Client: The target is a PepSY domain-containing protein from Alphaproteobacteria: MLRLATMLALVASPGLALLSPYYDSAEKITTILQDSAVAAALRQAPIGAVSNTDSFPDGADEWTVRTQDCDLVLRLNAVAPEGTGKITYSVEISTHCP

The starting nanobody, numbered sequentially along its chain: QVQLVESGGGLAKPGGSLRLSCVATGTIKRIRRMGWYRQAPGKDRELVAEIQILGTIRYADSVKGRFTISRDDAKNAVYLQMSDLKSEDTAVYYCNILPKLRDDTGGELYDYWGQGTRVTVSS

Predicted complex (target, then binder):
């Protein structure tokens, strides 16, 4: 699947086109950082890093959010849109911070 | 098919030092977390030290400043340098390695444990 298409190109095109890899990853990171369960799990500590740490055979991603005391590992699942629209993502937290 | 080989335990005097080693053998593709736990008689197993997936290190409060955890990724090994040992450090020490958080089919997470190595600190 080609992930190099830009969001701006999609506005004028018939049907759905793919986000570039850059904008796709930005959408994923934004979803993670805005997730309230992630913020709660990290006790709202300052974020030091956000890394894509693995991929799964079903197409989901593993991401890790690092704070000073915790590397919080999570799974990011793609959620198909209802009707027309863009894919969204859901967060499933895999580890916990003490 | 993963085997953990622990070594370095034994008898020490208060104020002494020991270095625990744990080497994983067999097929390990990735290691997400590795560390040491301990269990004293009549107590629950407790975390001593761990290295997390992005390198964040965590120590139990009781060992901070005295113990140092490290890893050697080329050998799939984790080490615990124990200094300024106290009688309260007497326990069986277990190596723990978590290779994956979820299998390829989304199954349960599980980790590997060593058989344990005994550390005795007595005057």
């Amino acid at each position: 699947m080609l992930r190099l298409a830009t969001m701006l190109a999609l506005v004028a095109s018939p049907g759905l086109a793919l986000l570039s890899p850059y904008y796709d990853s930005a959408e994923k990171i934004t979803t993670i950082l805005q997730d309230s369960a992630v913020a709660a799990a990290l006790r709202q500590a300052p974020i030091g890093a956000v890394s894509n740490t693995d991929s799964f055979p079903d197409g989901a991603d593993e991401w890790t959010v690092r704070t000073q005391d915790c590397d919080l590992v999570l799974r990011l699942n793609a959620v198909a849109p209802e009707g027309t629209g863009k894919i969204t993502y859901s967060v499933e937290i895999s580890t916990h911070c003490p | 098919q993963v085997q953990l080989v622990e070594s370095g335990g034994g008898l020490a005097k208060p104020g002494g030092s020991l270095r625990l080693s744990c080497v994983a053998t067999g097929t390990i593709k990735r290691i997400r977390r590795m560390g040491w736990y301990r269990q004293a008689p009549g107590k629950d197993r407790e975390l001593v030290a761990e290295i997390q997936i992005l390198g964040t290190i965590r120590y139990a409060d009781s060992v901070k400043g005295r113990f140092t955890i490290s890893r050697d990724d080329a050998k799939n090994a984790v080490y615990l340098q124990m200094s300024d040992l106290k009688s309260e450090d007497t326990a069986v020490y277990y190596c723990n390695i978590l290779p994956k958080l979820r299998d390829d089919t989304g199954g349960e997470l599980y980790d590997y444990w060593g058989q344990g190595t005994r550390v005795t600190v007595s005057s």

Consultant: Every structure and outcome here is a prediction, with no measured binding data behind it.

Client: How would binding shift if the binder took on L54D and T56S?

Consultant: It is predicted to weaken. In the binder's CDR2, Leu54 rests against target Ser51, Thr64, Arg66 and Asp71, while Thr56 hydrogen-bonds to Arg66 and Asp71. The variant cannot be placed reliably. An acid near target Asp71 may be unwelcome, but either substitution could be responsible.

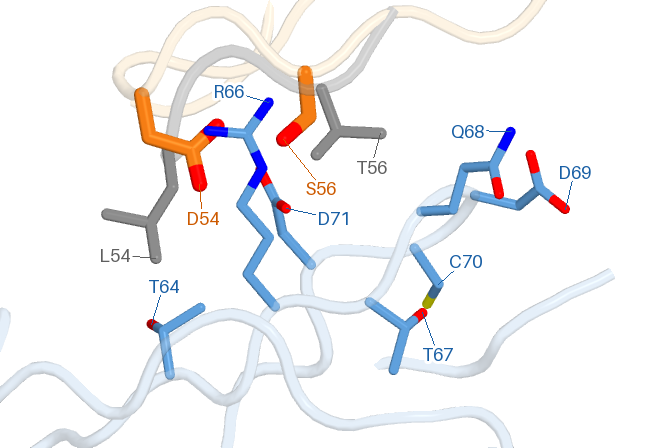
L54D and T56S overlaid on the earlier pose near target Arg66 and Asp71, with old side chains gray, new ones orange and target residues blue. Only one of the repeated predictions is pictured each time, with dashes for its possible hydrogen bonds; the text goes by what most predictions agree on, which may be fewer bonds.

Client: Imagine a version differing only by Q52R and T56K. How would its affinity compare?

Consultant: Lower affinity is predicted. Binder Gln52, also in CDR2, hydrogen-bonds to the backbone of target Asp71. With it and Thr56 replaced, no dependable binding arrangement emerges. Long, positive side chains might suit Asp71, but may fit poorly beside target Arg66.

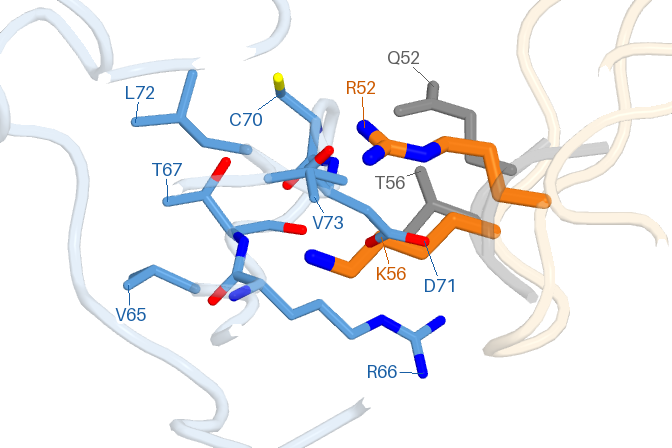
Q52R and T56K overlaid on the earlier pose near target Arg66, Cys70 and Asp71.

Client: Could L54F with G55L weaken the interaction?

Consultant: Yes, the prediction is that it does. The backbones of binder Leu54 and Gly55 both hydrogen-bond to target Asp71. Extra bulk could disturb that close approach, although the variant's placement is too uncertain to tell.

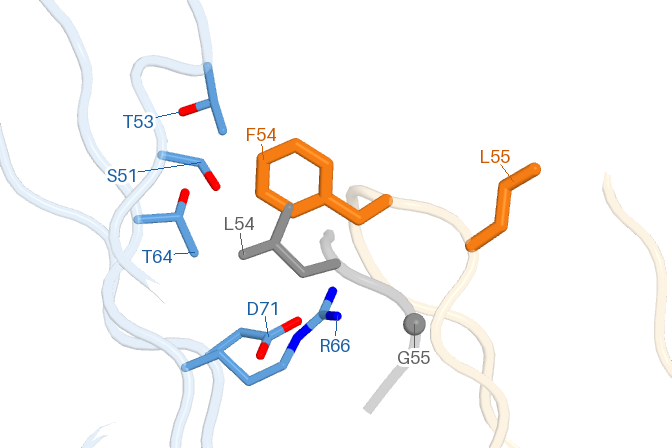
L54F and G55L near target Thr64, Arg66 and Asp71.

Client: In deciding what to keep, should I expect K29R to bind worse?

Consultant: No, it is predicted to bind better, and becomes the best design so far. Lys29 in the binder's CDR1 has no lasting contact, whereas Arg29 forms a salt bridge with target Asp54, perhaps helped by its broader charged tip. The binder's CDR3 also gains contacts: Lys100 with target Ser55 and Phe56, and Thr105 with target Arg75.

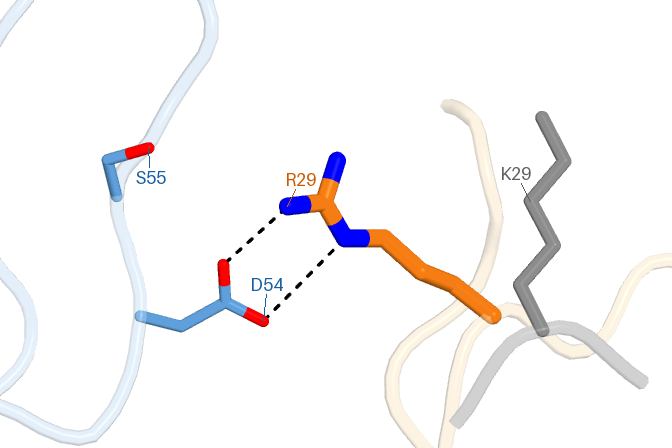
K29R beside target Asp54 and Ser55.

Client: With Arg29 kept, what does T56N do to complex formation?

Consultant: It is predicted to disfavour it strongly. Binder Thr56 bonds to target Arg66 and Asp71 and lies against Asp69, but the asparagine variant has no trustworthy placement. Both side chains are polar, so threonine's compact, branched shape may matter.

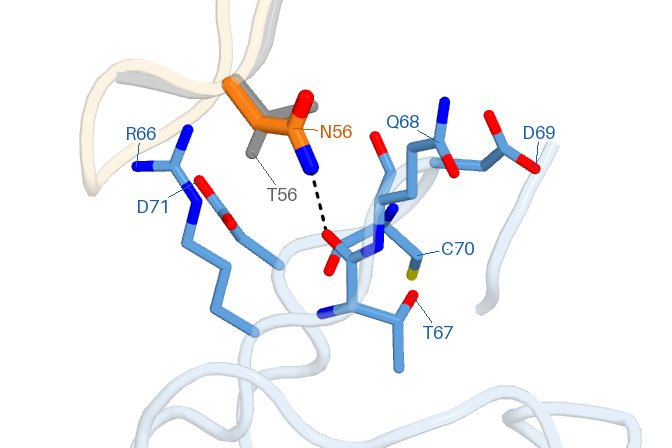
T56N near target Arg66, Asp69 and Asp71.

Client: How would binding shift with R32Y and P99A?

Consultant: It is predicted to strengthen greatly, making this the best design so far. In CDR1, binder Arg32 has a salt bridge with target Glu62; Tyr32 instead hydrogen-bonds to Glu62 and packs against it and Val73. Binder Lys100 gains a salt bridge with Glu62, though Ile53 loses some packing. Position 99 in CDR3 has no stable contact either way, but removing proline could alter the loop, so credit stays with the pair.

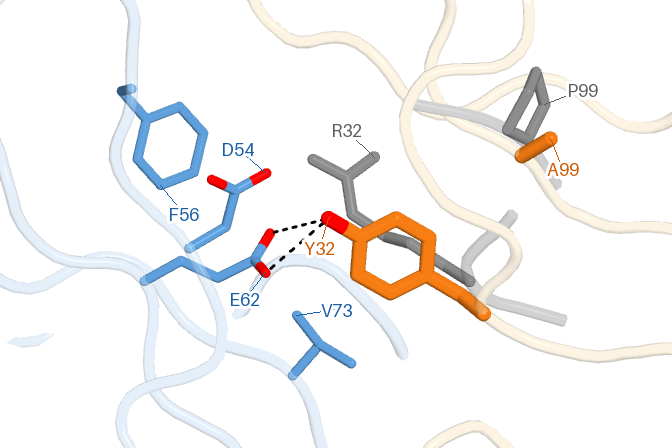
R32Y and P99A with target Asp54, Phe56, Glu62 and Val73.

Client: Carrying those forward, how would a version with R29I compare?

Consultant: Its predicted affinity is lower. Isoleucine cannot replace binder Arg29's salt bridge with target Asp54 and finds no lasting contact. Binder Lys100 also loses its bridge to target Glu62, suggesting that the effect spreads beyond CDR1.

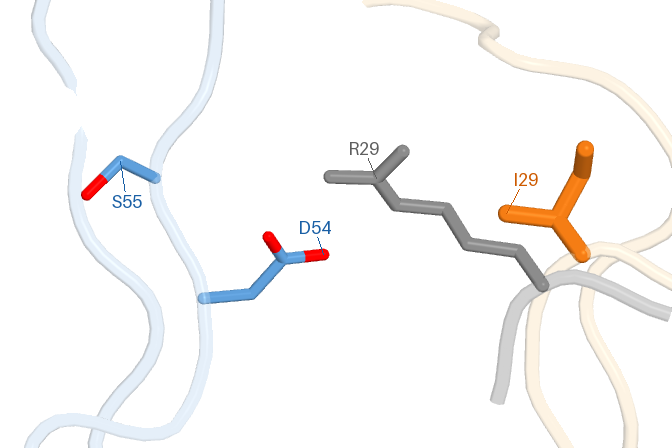
R29I beside target Asp54 and Ser55.

Client: Could L54E weaken the interaction?

Consultant: Yes, a large weakening is predicted. Binder Glu54 keeps leucine's backbone bonds and its packing against target Thr64, Arg66 and Asp71, losing only Ser51. It forms no salt bridge with Arg66, so the likely cost is an uncompensated negative charge near Asp71.

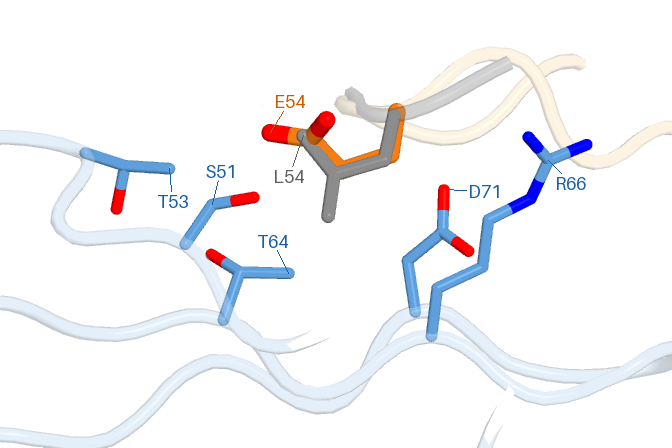
L54E among target Ser51, Thr64, Arg66 and Asp71.

Client: Should the Y32E and R58K variant bind worse than the best design so far?

Consultant: Yes, worse in the prediction. Binder Glu32 gives up tyrosine's hydrogen bond and packing and sits close to target Glu62, which probably repels it. In CDR2, Lys58 trades arginine's packing on target Pro98 for a bond to its backbone, a change that cannot be judged separately.

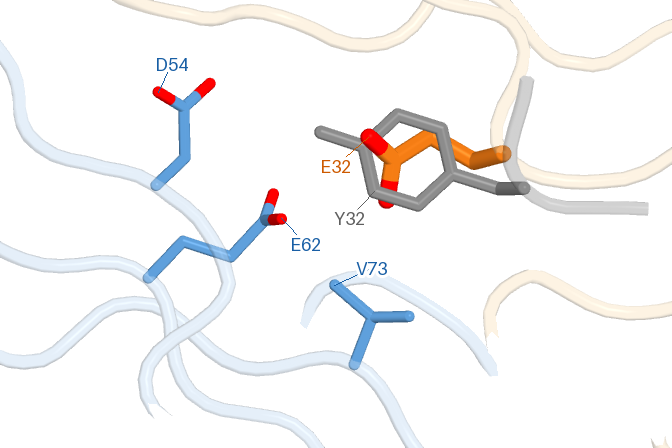
Y32E near target Asp54, Glu62 and Val73.

Client: What do you predict for T56N together with D104G?

Consultant: Complex formation is predicted to be disfavoured. Binder Asn56 bonds to target Asp71 and the backbones of Thr67 and Cys70, but lacks threonine's bond to Arg66. Neighbouring Gln52 and Leu54 also lose contacts, so the new bonds may not make up for the disturbance. In CDR3, Asp104 only brushes target Pro57, and glycine makes no lasting contact.

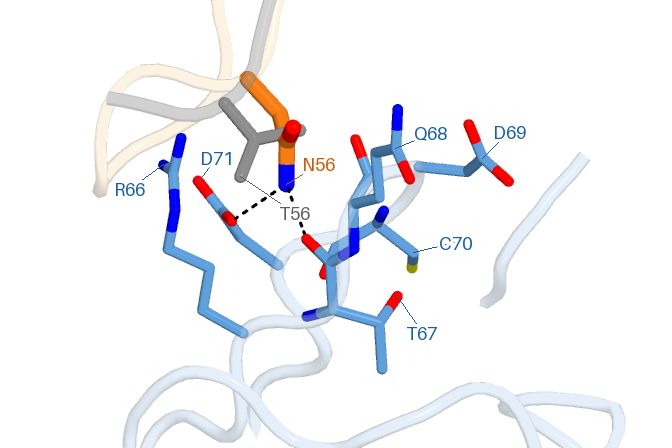
T56N among target Arg66, Thr67, Cys70 and Asp71.

Client: How would binding shift with Y32K?

Consultant: It is predicted to weaken sharply. Binder Lys32 forms salt bridges with target Asp54 and Glu62, but loses tyrosine's packing against Glu62 and Val73. Opposite charge apparently cannot replace the fit of the ring.

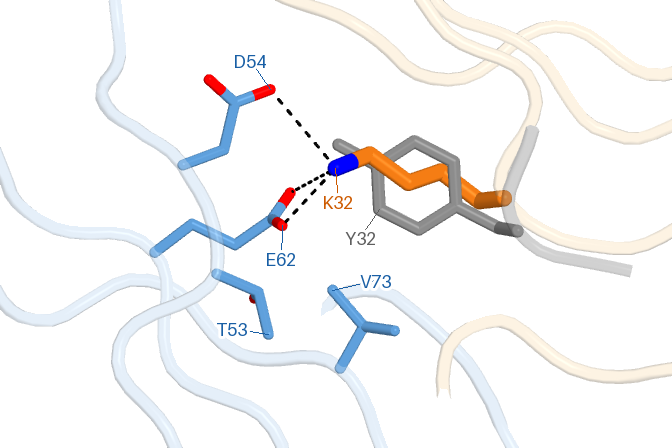
Y32K near target Asp54, Glu62 and Val73.

Client: Imagine R29I combined with G55Y. How would affinity compare?

Consultant: It is predicted to be lower. Binder Tyr55 keeps glycine's backbone bond to target Asp71, and its ring adds no contact. The bridges from binder Arg29 to target Asp54 and from Lys100 to Glu62 disappear, as with R29I alone, so tyrosine's own effect is unclear.

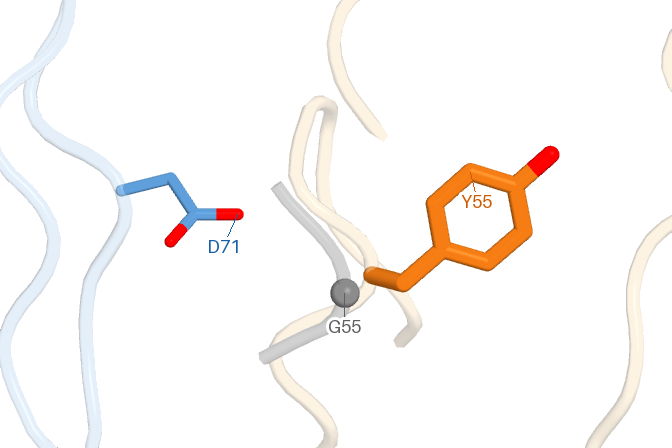
G55Y beside target Asp71.

Client: Could G106L and G107V weaken the interaction?

Consultant: Yes, weaker binding is predicted. These CDR3 glycines only skim target Phe56 and Pro57. Binder Leu106 finds no stable contact, and Val107 just grazes Phe56 and Arg75. The contacts explain little; reduced loop flexibility is one possibility.

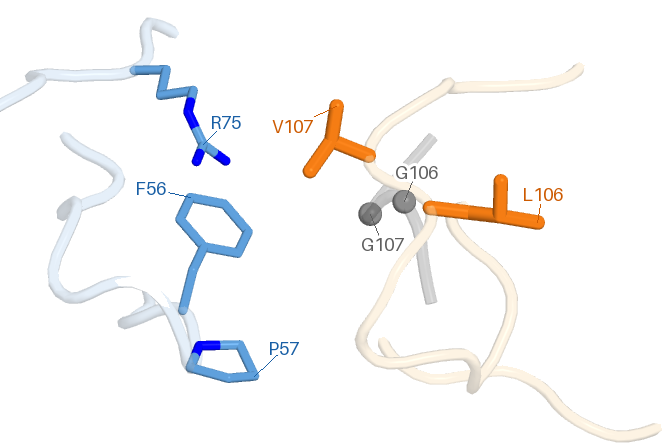
G106L and G107V near target Phe56, Pro57 and Arg75.

Client: Should I expect Q52E with K100Y to bind worse?

Consultant: Yes, much worse by prediction. Binder Gln52 bonds to the backbones of target Asp69 and Asp71, and Lys100 bridges target Asp54 and Glu62. The variant has no credible placement. It adds an acid beside one acidic patch and removes a positive charge from the other, and either could hurt.

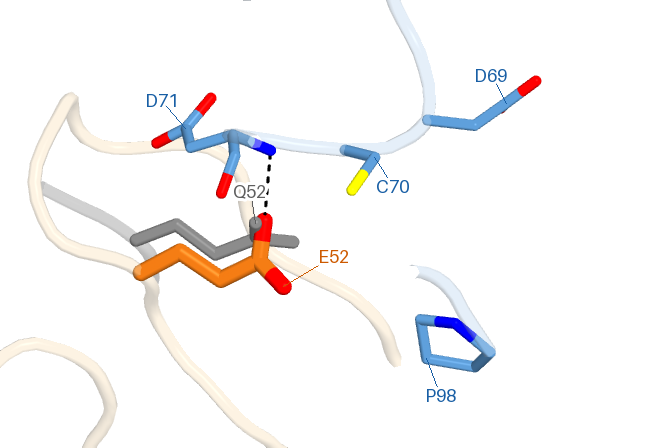
Q52E near target Asp69, Cys70 and Asp71.

Client: What would Y32R do to complex formation?

Consultant: It is predicted to disfavour it. Binder Arg32 bridges target Asp54 and Glu62 and touches Val73, but lacks tyrosine's packing on Glu62, and binder Arg30 loses its bonds to target Thr53 and Asp54. With Ala99 unchanged, this shows that tyrosine itself helps, perhaps by filling the site without adding to the nearby positive charges.

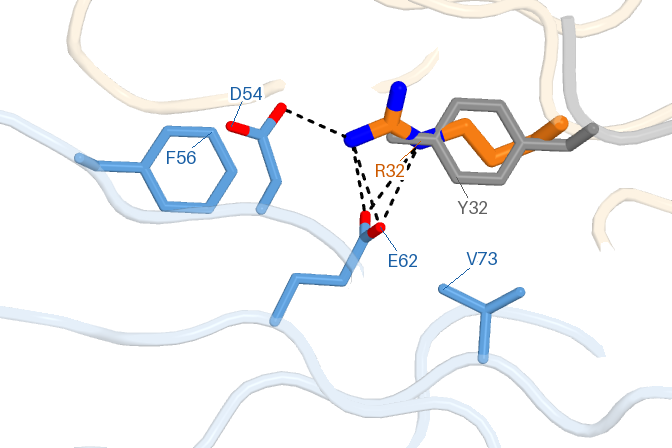
Y32R among target Asp54, Phe56, Glu62 and Val73.

Client: How would binding shift with T56N and K100A?

Consultant: A large drop is predicted. Binder Asn56 again bonds to target Thr67, Cys70 and Asp71 while missing Arg66. Ala100 loses lysine's salt bridges with target Asp54 and Glu62. That plausibly adds to the cost, though T56N alone was already very unfavourable in an earlier design.

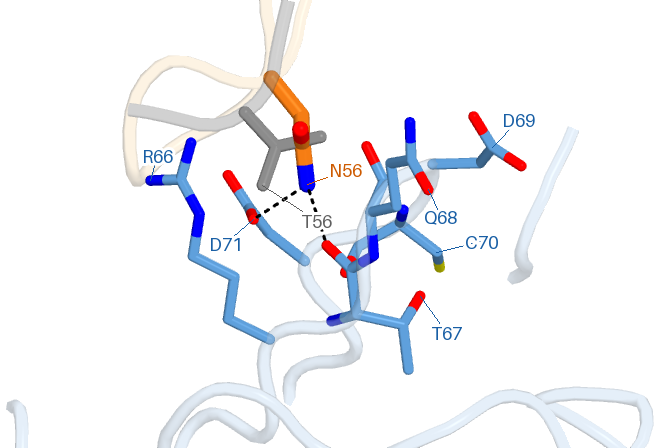
T56N near target Arg66, Thr67, Cys70 and Asp71.

Client: How would a version differing only by G106A compare?

Consultant: Predicted affinity is roughly unchanged, and the best design so far stays as it is. Binder Gly106 lightly brushes target Phe56 and Pro57, and alanine brushes only Phe56. A methyl group seems to matter little at this edge of the interface.

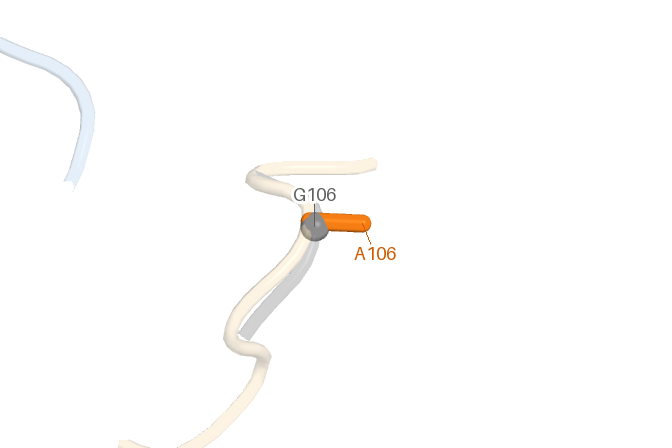
G106A, with no target residue close enough to be drawn.

Client: Could R29G with L54R weaken the interaction?

Consultant: Yes, severely, according to the prediction, and the variant cannot be positioned with any certainty. Glycine removes the side chain that bridges target Asp54, while arginine replaces binder Leu54 with a positive charge where it lay against target Arg66. Both are plausible causes.

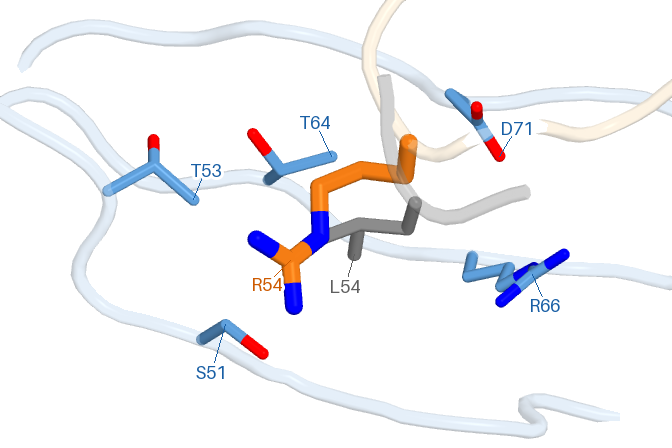
L54R near target Thr64, Arg66 and Asp71.

Client: Should the R30K and R58W variant bind worse than the best design so far?

Consultant: No, it is predicted to bind better, and is kept. In CDR1, binder Lys30 retains arginine's bond to the backbone of target Thr53 but gives up its contacts with Asp54, which now gains a hydrogen bond from binder Tyr32. Trp58 lies against target Pro98, as arginine did. Aromatic rings often pack well on proline, but neither substitution is tested alone.

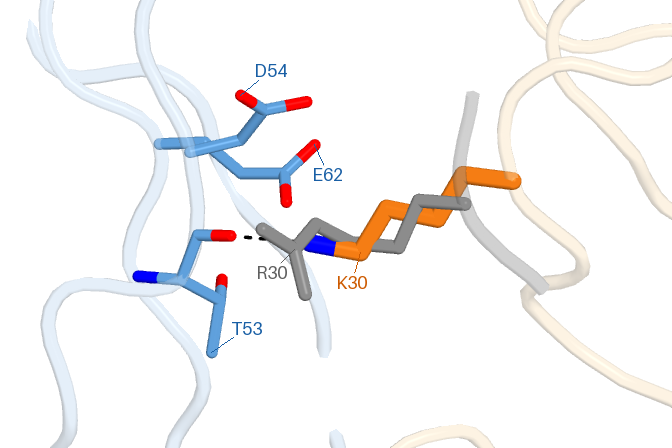
R30K near target Thr53, Asp54 and Glu62.

Client: Which design is best overall?

Consultant: That last variant, carrying K29R, R30K, R32Y, R58W and P99A. It is predicted to bind far better than the start, and its modelled interface is well defined.

Its sequence is: QVQLVESGGGLAKPGGSLRLSCVATGTIRKIYRMGWYRQAPGKDRELVAEIQILGTIWYADSVKGRFTISRDDAKNAVYLQMSDLKSEDTAVYYCNILAKLRDDTGGELYDYWGQGTRVTVSS

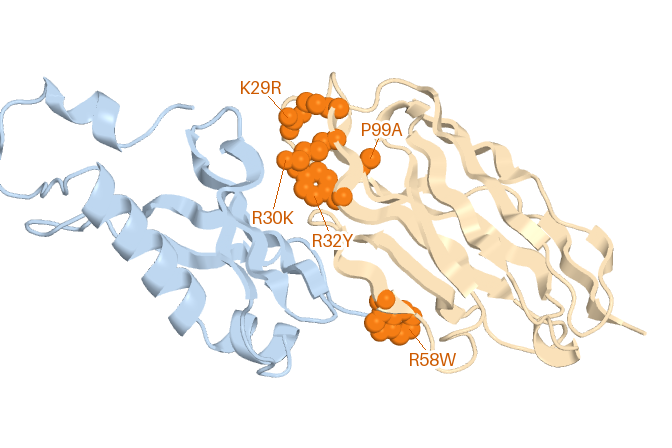
The whole final complex, with the target pale blue, the binder pale orange and side chains that differ from the start as orange spheres.

Client: So what does this target want from a binder?

Consultant: At target Asp54 and Glu62, the predictions favour positive partners, binder Arg29 and Lys100, alongside an uncharged aromatic Tyr32 that hydrogen-bonds to both acids and packs on Val73. Lysine, arginine and glutamate all fare worse at position 32, even when they add salt bridges.

Around target Arg66 and Asp71, they favour the original, uncharged CDR2 residues: Gln52 bonding to the target backbone, hydrophobic Ile53 and Leu54 for packing, Gly55 with its backbone bond to Asp71, and compact Thr56 bonding to both. Lys30 at target Thr53 and Trp58 at target Pro98 are favoured as a pair, while Ala99 has no demonstrated benefit of its own.

The predictions argue against an acid at binder position 54, asparagine at 56 and isoleucine at 29. With less certainty, since these come only from paired substitutions, they also discourage other charged or bulky replacements at 52 and 54 to 56, removing Lys100, and large side chains at 106 and 107.